# Substitutions in a nanobody against an XRE family regulator

The target is an XRE family transcriptional regulator from Bacteroidales.

Target sequence: MKFCDYIRQHRESLGLAQKELAEVLSVDVPMYSRYERGQRPLKEEHIPILASKLKVDCGELRKMWIADKVLSVVNEEEDASDILNIVAENINDGKKSDYGN

Starting nanobody, numbered sequentially: EVQLAESGGGLVEPGGSLRLSCAASGRTSSIFIMGWGRQAPGKQRELVATISRRGTANYVDSVKGRFTISRDNAKNTVYLQMNSLKPEDTAVYYCNAIYLSSSFSFVLSWGQGTQVTVSS

This is the structural model for those sequences.
Amino acid sequence: MKFCDYIRQHRESLGLAQKELAEVLSVDVPMYSRYERGQRPLKEEHIPILASKLKVDCGELRKMWIADKVLSVVNEEEDASDILNIVAENINDGKKSDYGN
Amino acid sequence: EVQLAESGGGLVEPGGSLRLSCAASGRTSSIFIMGWGRQAPGKQRELVATISRRGTANYVDSVKGRFTISRDNAKNTVYLQMNSLKPEDTAVYYCNAIYLSSSFSFVLSWGQGTQVTVSS
């Protein structure tokens, strides 16, 4: 499943309506529905608010959100694994960031 | 991929305690969040608690202060300590994990479940 599918399933597991998430994100329900259906990408500022409302760790939710974005860029590439290995090698050779999880 | 095995369920009187365990195996390094859900007869499965890799716990309001989720990273095991149990806590309890599969998609895995029954 995609990140948006996880958000939907997790909201449903809490018995929350889409309206409740739309309210905390300050968007209307049709717009929130687009986020959950993957028709519009969630923004970085949405992630902490969603994590709080959905009772999940913000750092891990942010990692999942970023991983989904990376995978959608490389998903159709024949060389996806090679590309990701090159990126990972360069990150490991550089300095480690302790910037938010 | 990731396999989950729960244990520790049983019959207990109101006010009693139980400790559930969930052992994870397989692609455990790819897990983002583990947690517990429960399903009472005739109801939808609902979230109970989540825990991050670093041990950050979150709880639904109905169990806050009574349940504690914890983890032992060396054993890839998550625990749910349930205190002050009430009849409304009666349910099948399921461990879960959200992880990245070897085919580059998110997978939400659930265990087989363990029965918790709270009655006199």
């Amino acid at each position: 499943m995609k990140f948006c599918d996880y958000i939907r399933q997790h909201r449903e597991s809490l018995g929350l309506a889409q309206k409740e998430l739309a309210e905390v994100l300050s968007v209307d329900v049709p717009m929130y529905s687009r986020y959950e259906r993957g028709q519009r990408p969630l923004k970085e500022e949405h992630i902490p608010i969603l994590a709080s409302k959905l009772k999940v760790d913000c750092g891990e939710l942010r990692k999942m959100w970023i991983a989904d974005k990376v995978l959608s860029v490389v998903n159709e590439e024949e060389d996806a694994s090679d590309i990701l290995n090159i990126v990972a090698e360069n990150i490991n050779d550089g300095k480690k960031s302790d910037y938010g999880n | 991929e990731v396999q989950l095995a729960e244990s520790g369920g049983g019959l207990v009187e109101p006010g009693g305690s139980l400790r559930l365990s969930c052992a994870a195996s397989g692609r455990t390094s790819s897990i983002f969040i583990m947690g517990w859900g429960r399903q009472a007869p005739g109801k939808q499965r609902e979230l109970v608690a989540t825990i991050s890799r670093r041990g950050t716990a979150n709880y639904v309001d109905s169990v806050k202060g009574r349940f504690t989720i914890s983890r032992d990273n060396a054993k890839n095991t998550v625990y749910l300590q349930m205190n002050s149990l009430k009849p409304e806590d009666t349910a099948v309890y399921y461990c879960n994990a959200i992880y990245l599969s070897s085919s580059f998609s998110f997978v939400l895995s659930w265990g087989q479940g363990t029965q918790v029954t709270v009655s006199s």

All structures here are modeled, so every effect on binding is a prediction rather than a measurement.

## T56D + I98L

This variant comes out far behind the starting design in the prediction. Originally, CDR2 Thr56 hydrogen-bonds to target Asp57, and CDR3 Ile98 packs against target Tyr6 and Met64. The variant has no reliable modeled placement. Facing aspartates could repel, but the two substitutions cannot be judged separately.

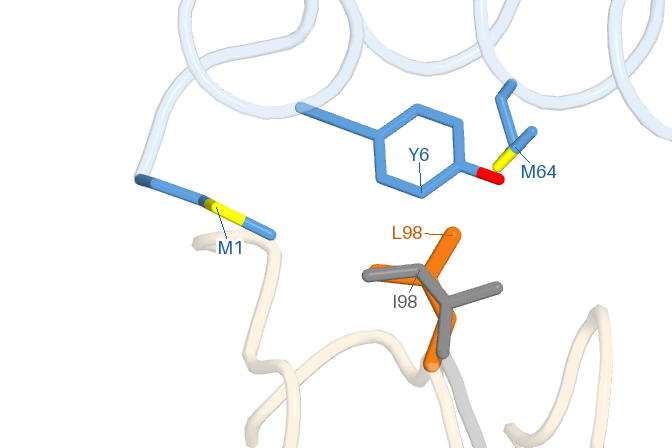
I98L near target Tyr6 and Met64, with the old side chain gray, the new one orange and target residues blue. Each close-up shows one of several predicted models, with close polar atoms joined by dashes; some don't hold up in repeat predictions, and the text doesn't count them.

## Y59F + L108I

The prediction puts this pair behind the current lead, still the starting design. CDR2 position 59 only grazes target Lys55, with or without its hydroxyl. In CDR3, Leu108 brushes target Met1 and Gln9, whereas isoleucine packs against Met1 and Tyr6. These contacts do not explain the setback.

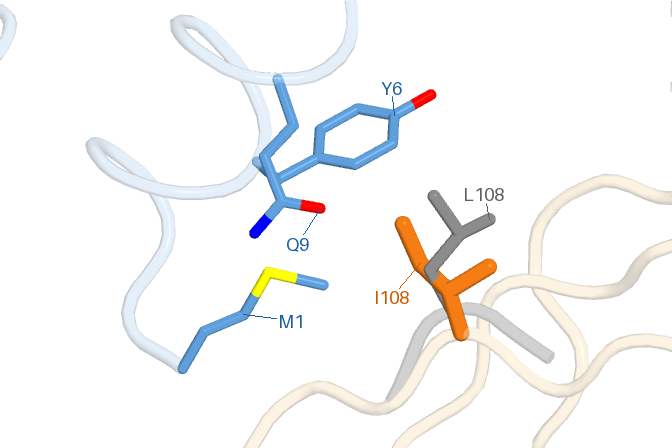
L108I beside target Met1, Tyr6 and Gln9.

## F104G + S105I

These CDR3 substitutions fall far behind in the prediction. Phe104 rests on target Leu71, while Ser105 hardly reaches target Met1. No dependable complex emerges for the variant. Glycine removes a hydrophobic contact and loosens the backbone, either of which could contribute.

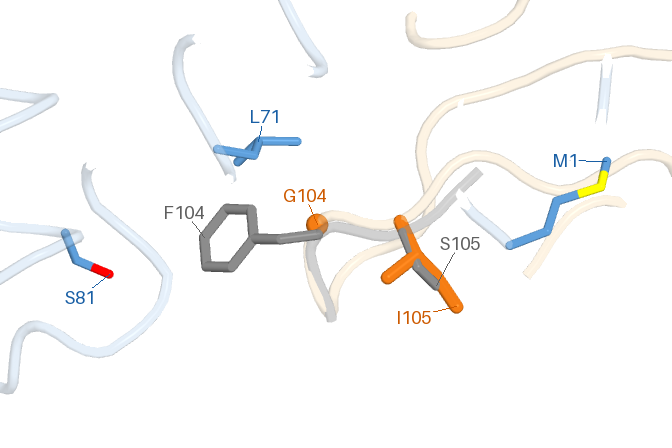
F104G + S105I overlaid on the earlier pose, near target Met1 and Leu71.

## F32W + R54Y

Here the predicted result is far behind the current lead. CDR1 Phe32 lies against target Lys63 and Met64, and CDR2 Arg54 sits near the like-charged Lys63. Tyrosine would remove that repulsion, yet the variant's placement is uncertain. The bulky rings may fit poorly.

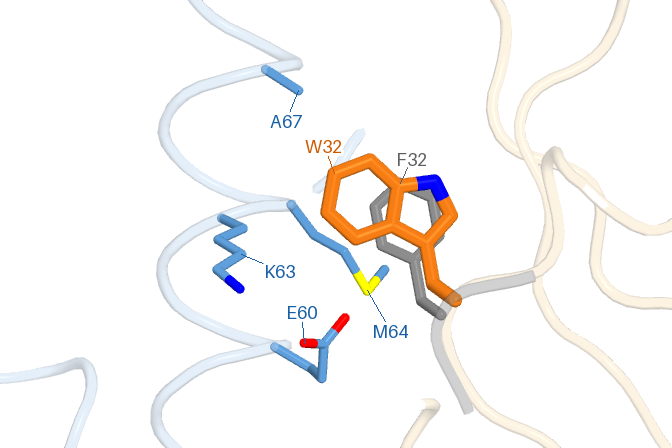
F32W beside target Lys63 and Met64.

## F104M + F106Y

The variant lands far behind in the prediction. Binder Met104 keeps target Leu71 and adds Leu84. CDR3 Phe106 packs against target Met1, Lys2, Phe3, Met64 and Asp68, with a backbone hydrogen bond to Met1. Tyrosine retains all this and adds hydrogen bonds to the Met64 and Asp68 backbone. Burying its hydroxyl may cost more than those bonds return, though methionine could also be responsible.

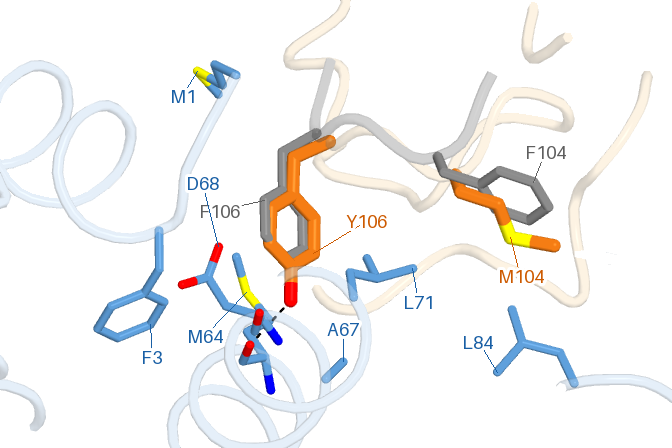
F106Y + F104M among target Met1, Phe3, Met64, Asp68, Leu71 and Leu84.

## R53S + I98L + F104L

This combination comes out behind in the prediction. CDR2 Ser53 hydrogen-bonds to target Glu60, which arginine only skimmed. Binder Leu98 keeps target Tyr6 and Met64, and Leu104 reaches target Leu84 as well as Leu71.

Elsewhere, binder Ser52 and Phe106 gain contacts with target Glu60 and Ala67, respectively. However, binder Ile33 and Asn58 lose target Val56, and Thr50 loses its hydrogen bond to the target's Lys55 backbone. A weaker hold on that loop may outweigh the gains.

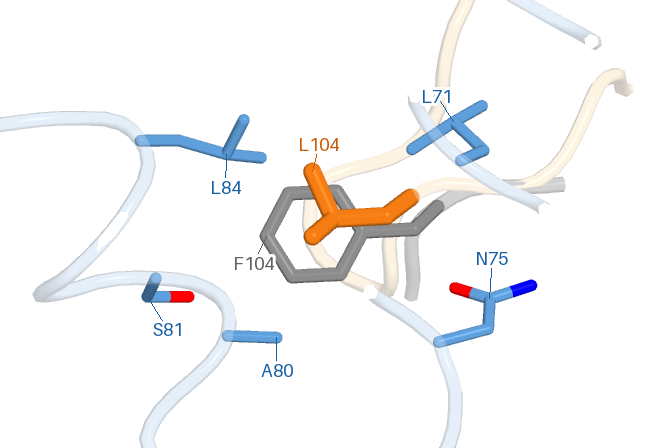
F104L beside target Leu71 and Leu84.

## N58W + F104L + F106E

The prediction leaves this variant far behind. In the current lead, CDR2 Asn58 lies against target Lys55 and Val56, and the two phenylalanines supply hydrophobic packing. The variant finds no convincing placement. Glu106 plausibly suffers from carrying a charge into a largely nonpolar site next to target Asp68.

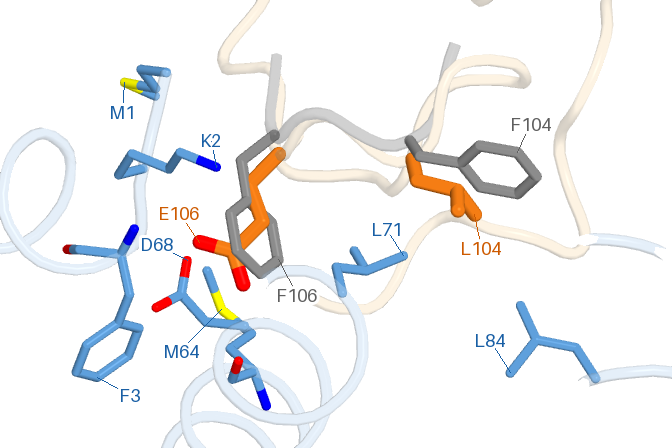
F106E + F104L overlaid on the earlier pose, near target Phe3, Met64, Asp68 and Leu71.

## F32N + T56S

Both side chains shrink, and the variant finishes far behind in the prediction. Asparagine gives up the ring that covers target Lys63 and Met64, while serine drops a methyl group beside target Asp57. Lost packing is a reasonable explanation, but the modeled complex is too uncertain to confirm it.

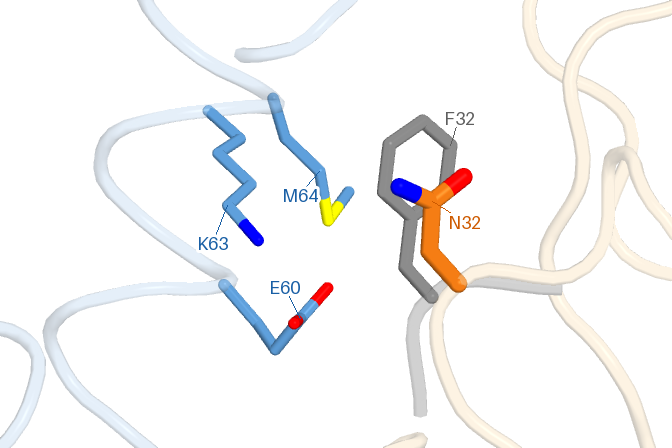
F32N near target Lys63 and Met64.

## R54I + T56D + F106Q

This trio also ends far behind in the prediction, without a trustworthy placement. Isoleucine removes the positive charge near target Lys63, but aspartate again confronts target Asp57, and polar glutamine replaces the extensively packed Phe106 ring. Either of the latter two could be costly.

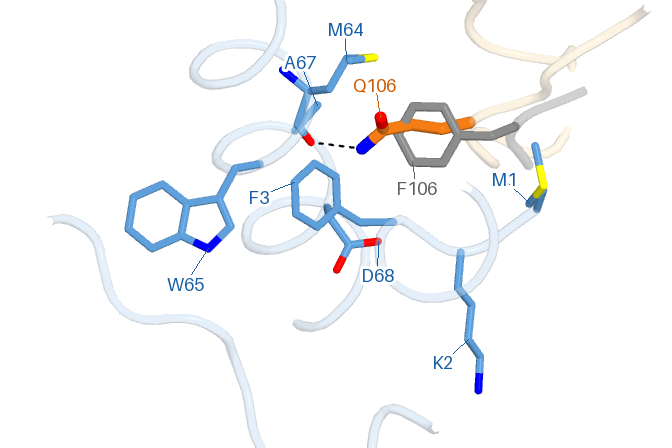
F106Q among target Met1, Phe3, Met64 and Asp68.

## I33F + Y59F + F104L + F106H

Once more the predicted outcome is far behind the current lead. CDR1 Ile33 normally packs against target Val56 and Glu60, where phenylalanine may be too large. Histidine keeps a ring at binder position 106 but makes it polar. With no reliable complex, these effects cannot be separated from those at positions 59 and 104.

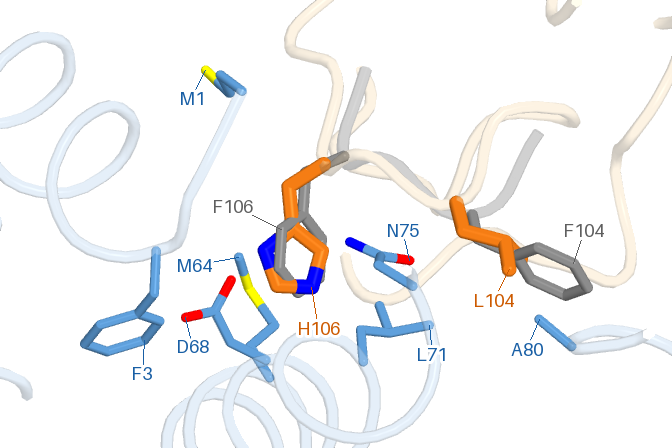
F106H + F104L near target Phe3, Met64, Asp68 and Leu71.

## T50P + S105E + L108I

The variant trails far behind in the prediction. CDR2 Thr50 hydrogen-bonds to the target's Lys55 backbone, whereas Ser105 and Leu108 touch the target only lightly. Proline cannot donate that bond and may distort the strand, although the variant's uncertain placement leaves the cause open.

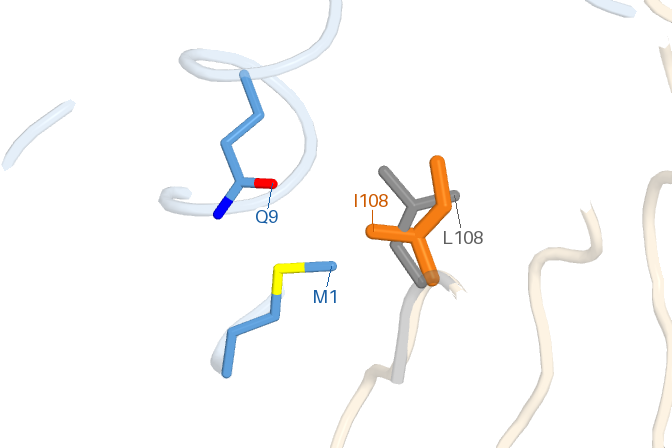
L108I overlaid on the earlier pose, near target Met1 and Gln9.

## I98L + F104L + L108E

These substitutions come out far behind in the prediction, with no dependable complex. The leucines reshape side chains that pack against target Tyr6, Met64 and Leu71. Glutamate introduces a charge where Leu108 grazes target Met1, possibly disturbing the edge of the hydrophobic patch.

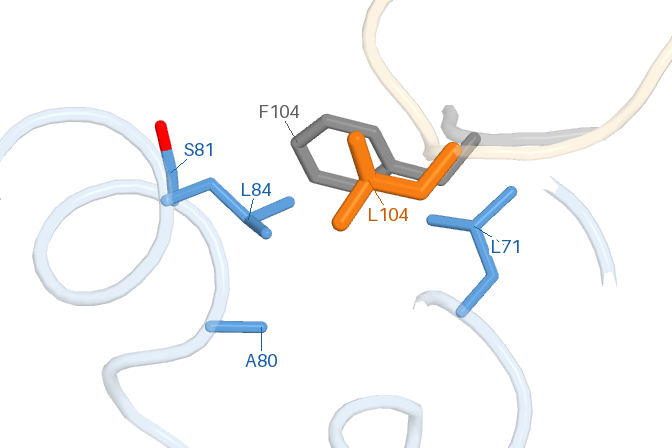
F104L near target Leu71 and Leu84.

## R53S + F104L

This pair comes out ahead in the prediction and becomes the current lead. The contacts change little and do not explain the gain: binder position 53 still grazes target Glu60, and position 104 still packs against target Leu71.

The earlier R53S + I98L + F104L variant differs only by I98L, so that substitution is unfavorable in this background. Isoleucine's branching may suit the surface at target Tyr6 and Met64 better.

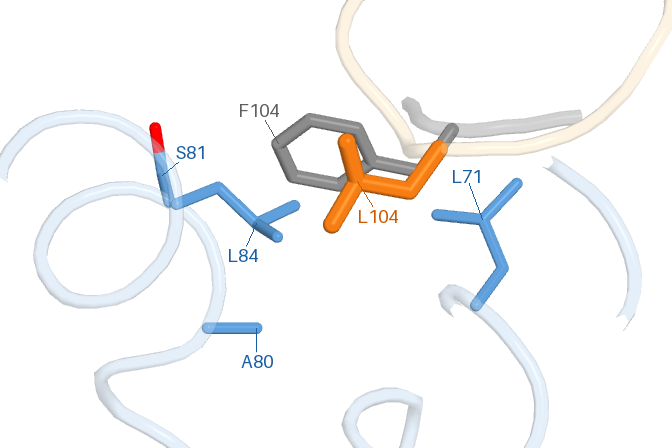
F104L alongside target Leu71, Ser81 and Leu84.

## M34S + T56V + N58Y + S105H

The prediction places this variant ahead, and all four substitutions carry forward. Binder Val56 packs against target Asp57 as threonine did, and Tyr58 offers a broader face to target Lys55 and Val56. CDR1 position 34 still makes no steady contact, and position 105 still only brushes target Met1.

Nearby, binder Thr50 gains packing on target Val56, while Ser52 gains a hydrogen bond to target Asp57 and contact with Glu60. CDR2 appears better seated, though no single substitution can be credited.

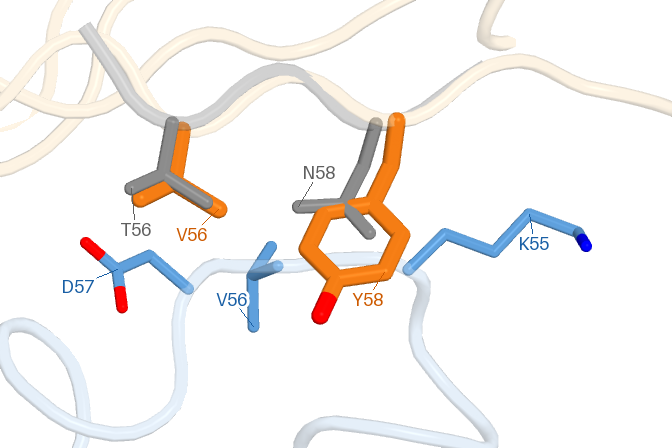
N58Y + T56V against target Lys55, Val56 and Asp57.

## Y58F + Y59D + L104W

This variant moves ahead in the prediction and takes over as the current lead. Binder Phe58 preserves the packing on target Lys55 and Val56. Asp59 only grazes Lys55, though its charge is complementary.

In the preceding lead, Leu104 packs against target Leu71 and Leu84 and makes a backbone hydrogen bond with Asn75. Tryptophan keeps both leucines and instead hydrogen-bonds to target Ser81. A broad ring with a hydrogen-bond donor plausibly suits this helical surface.

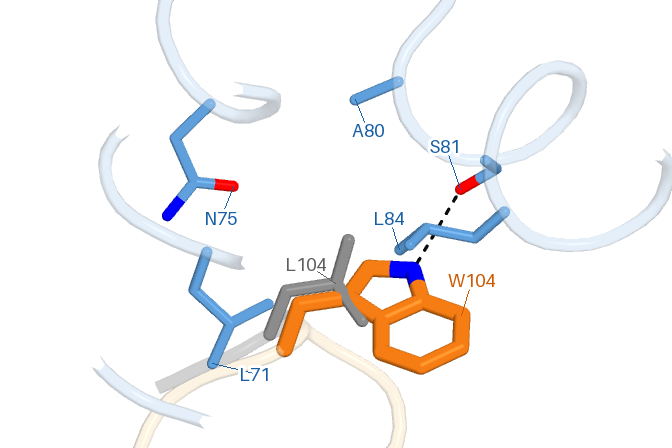
L104W among target Leu71, Asn75, Ser81 and Leu84.

## F58N + D59Y + W104F + H105S

Restoring these four starting residues sends the variant far behind in the prediction. Binder Asn58 still touches target Lys55 and Val56, but Thr50 loses target Val56. Phe104 packs against target Leu71, Ser81 and Leu84 without tryptophan's hydrogen bond, while positions 59 and 105 remain peripheral. The four replaced residues appear valuable as a group.

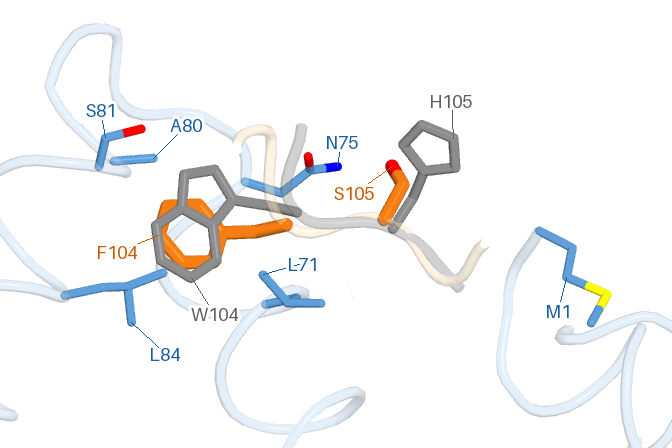
W104F + H105S near target Met1, Leu71, Ser81 and Leu84.

## D59E + L100Q + F106S + L108Y

In the prediction, this variant falls far behind and has no reliable placement. Binder Asp59 and Leu100 only skim target Lys55 and Leu71, respectively, and Leu108 packs against target Met1. Serine strips away the well-packed Phe106 ring, the likeliest of several possible causes.

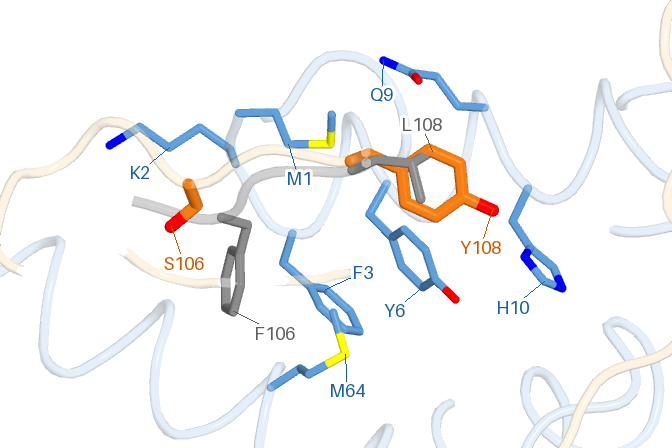
F106S + L108Y overlaid on the earlier pose, near target Met1, Phe3, Tyr6 and Met64.

## The resulting design

The best design overall carries M34S, R53S, T56V, N58F, Y59D, F104W and S105H. It comes out far ahead of the start in the prediction, with a confidently modeled interface.

Final sequence: EVQLAESGGGLVEPGGSLRLSCAASGRTSSIFISGWGRQAPGKQRELVATISSRGVAFDVDSVKGRFTISRDNAKNTVYLQMNSLKPEDTAVYYCNAIYLSSSWHFVLSWGQGTQVTVSS

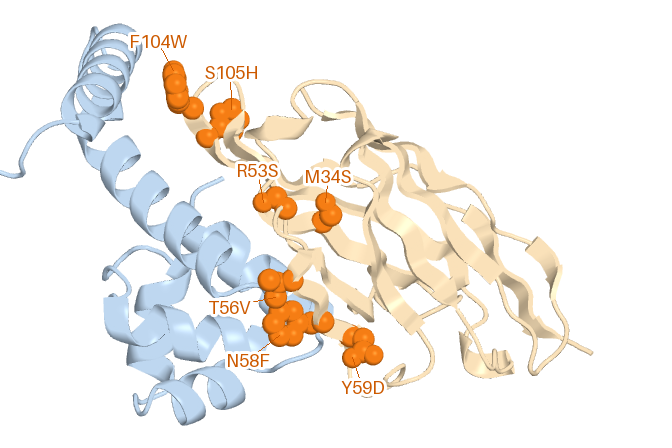
The final complex, with the target pale blue, the binder pale orange and side chains that differ from the start as orange spheres.

## What the target wants from a binder

Against the target's amino terminus and helices, the predictions favor hydrophobic side chains: binder Phe106 on Met1, Phe3 and Met64, Ile98 on Tyr6 and Met64, Phe32 on Lys63 and Met64, and Trp104 on Leu71 and Leu84, with a hydrogen bond to Ser81. Framework Leu47 adds packing on target His10, Ser13 and Leu14.

Around target residues 55 to 60, they favor mixed chemistry. Binder Ile33 and Phe58 cover target Val56, and binder Val56 rests on target Asp57. The small hydroxyl-bearing Thr50, Ser52 and Ser53 hydrogen-bond to the target's Lys55 backbone, Asp57 and Glu60, respectively. In the final model, binder Arg54 forms salt bridges with target Asp57 and Glu60, and framework Asp61 forms one with target Lys55.

The clearest substitution to avoid is I98L. The predictions also disfavor variants that replace Phe32 or Phe106, put aspartate at binder position 56, or place glycine at 104 or proline at 50, although each of these was tried only alongside other substitutions.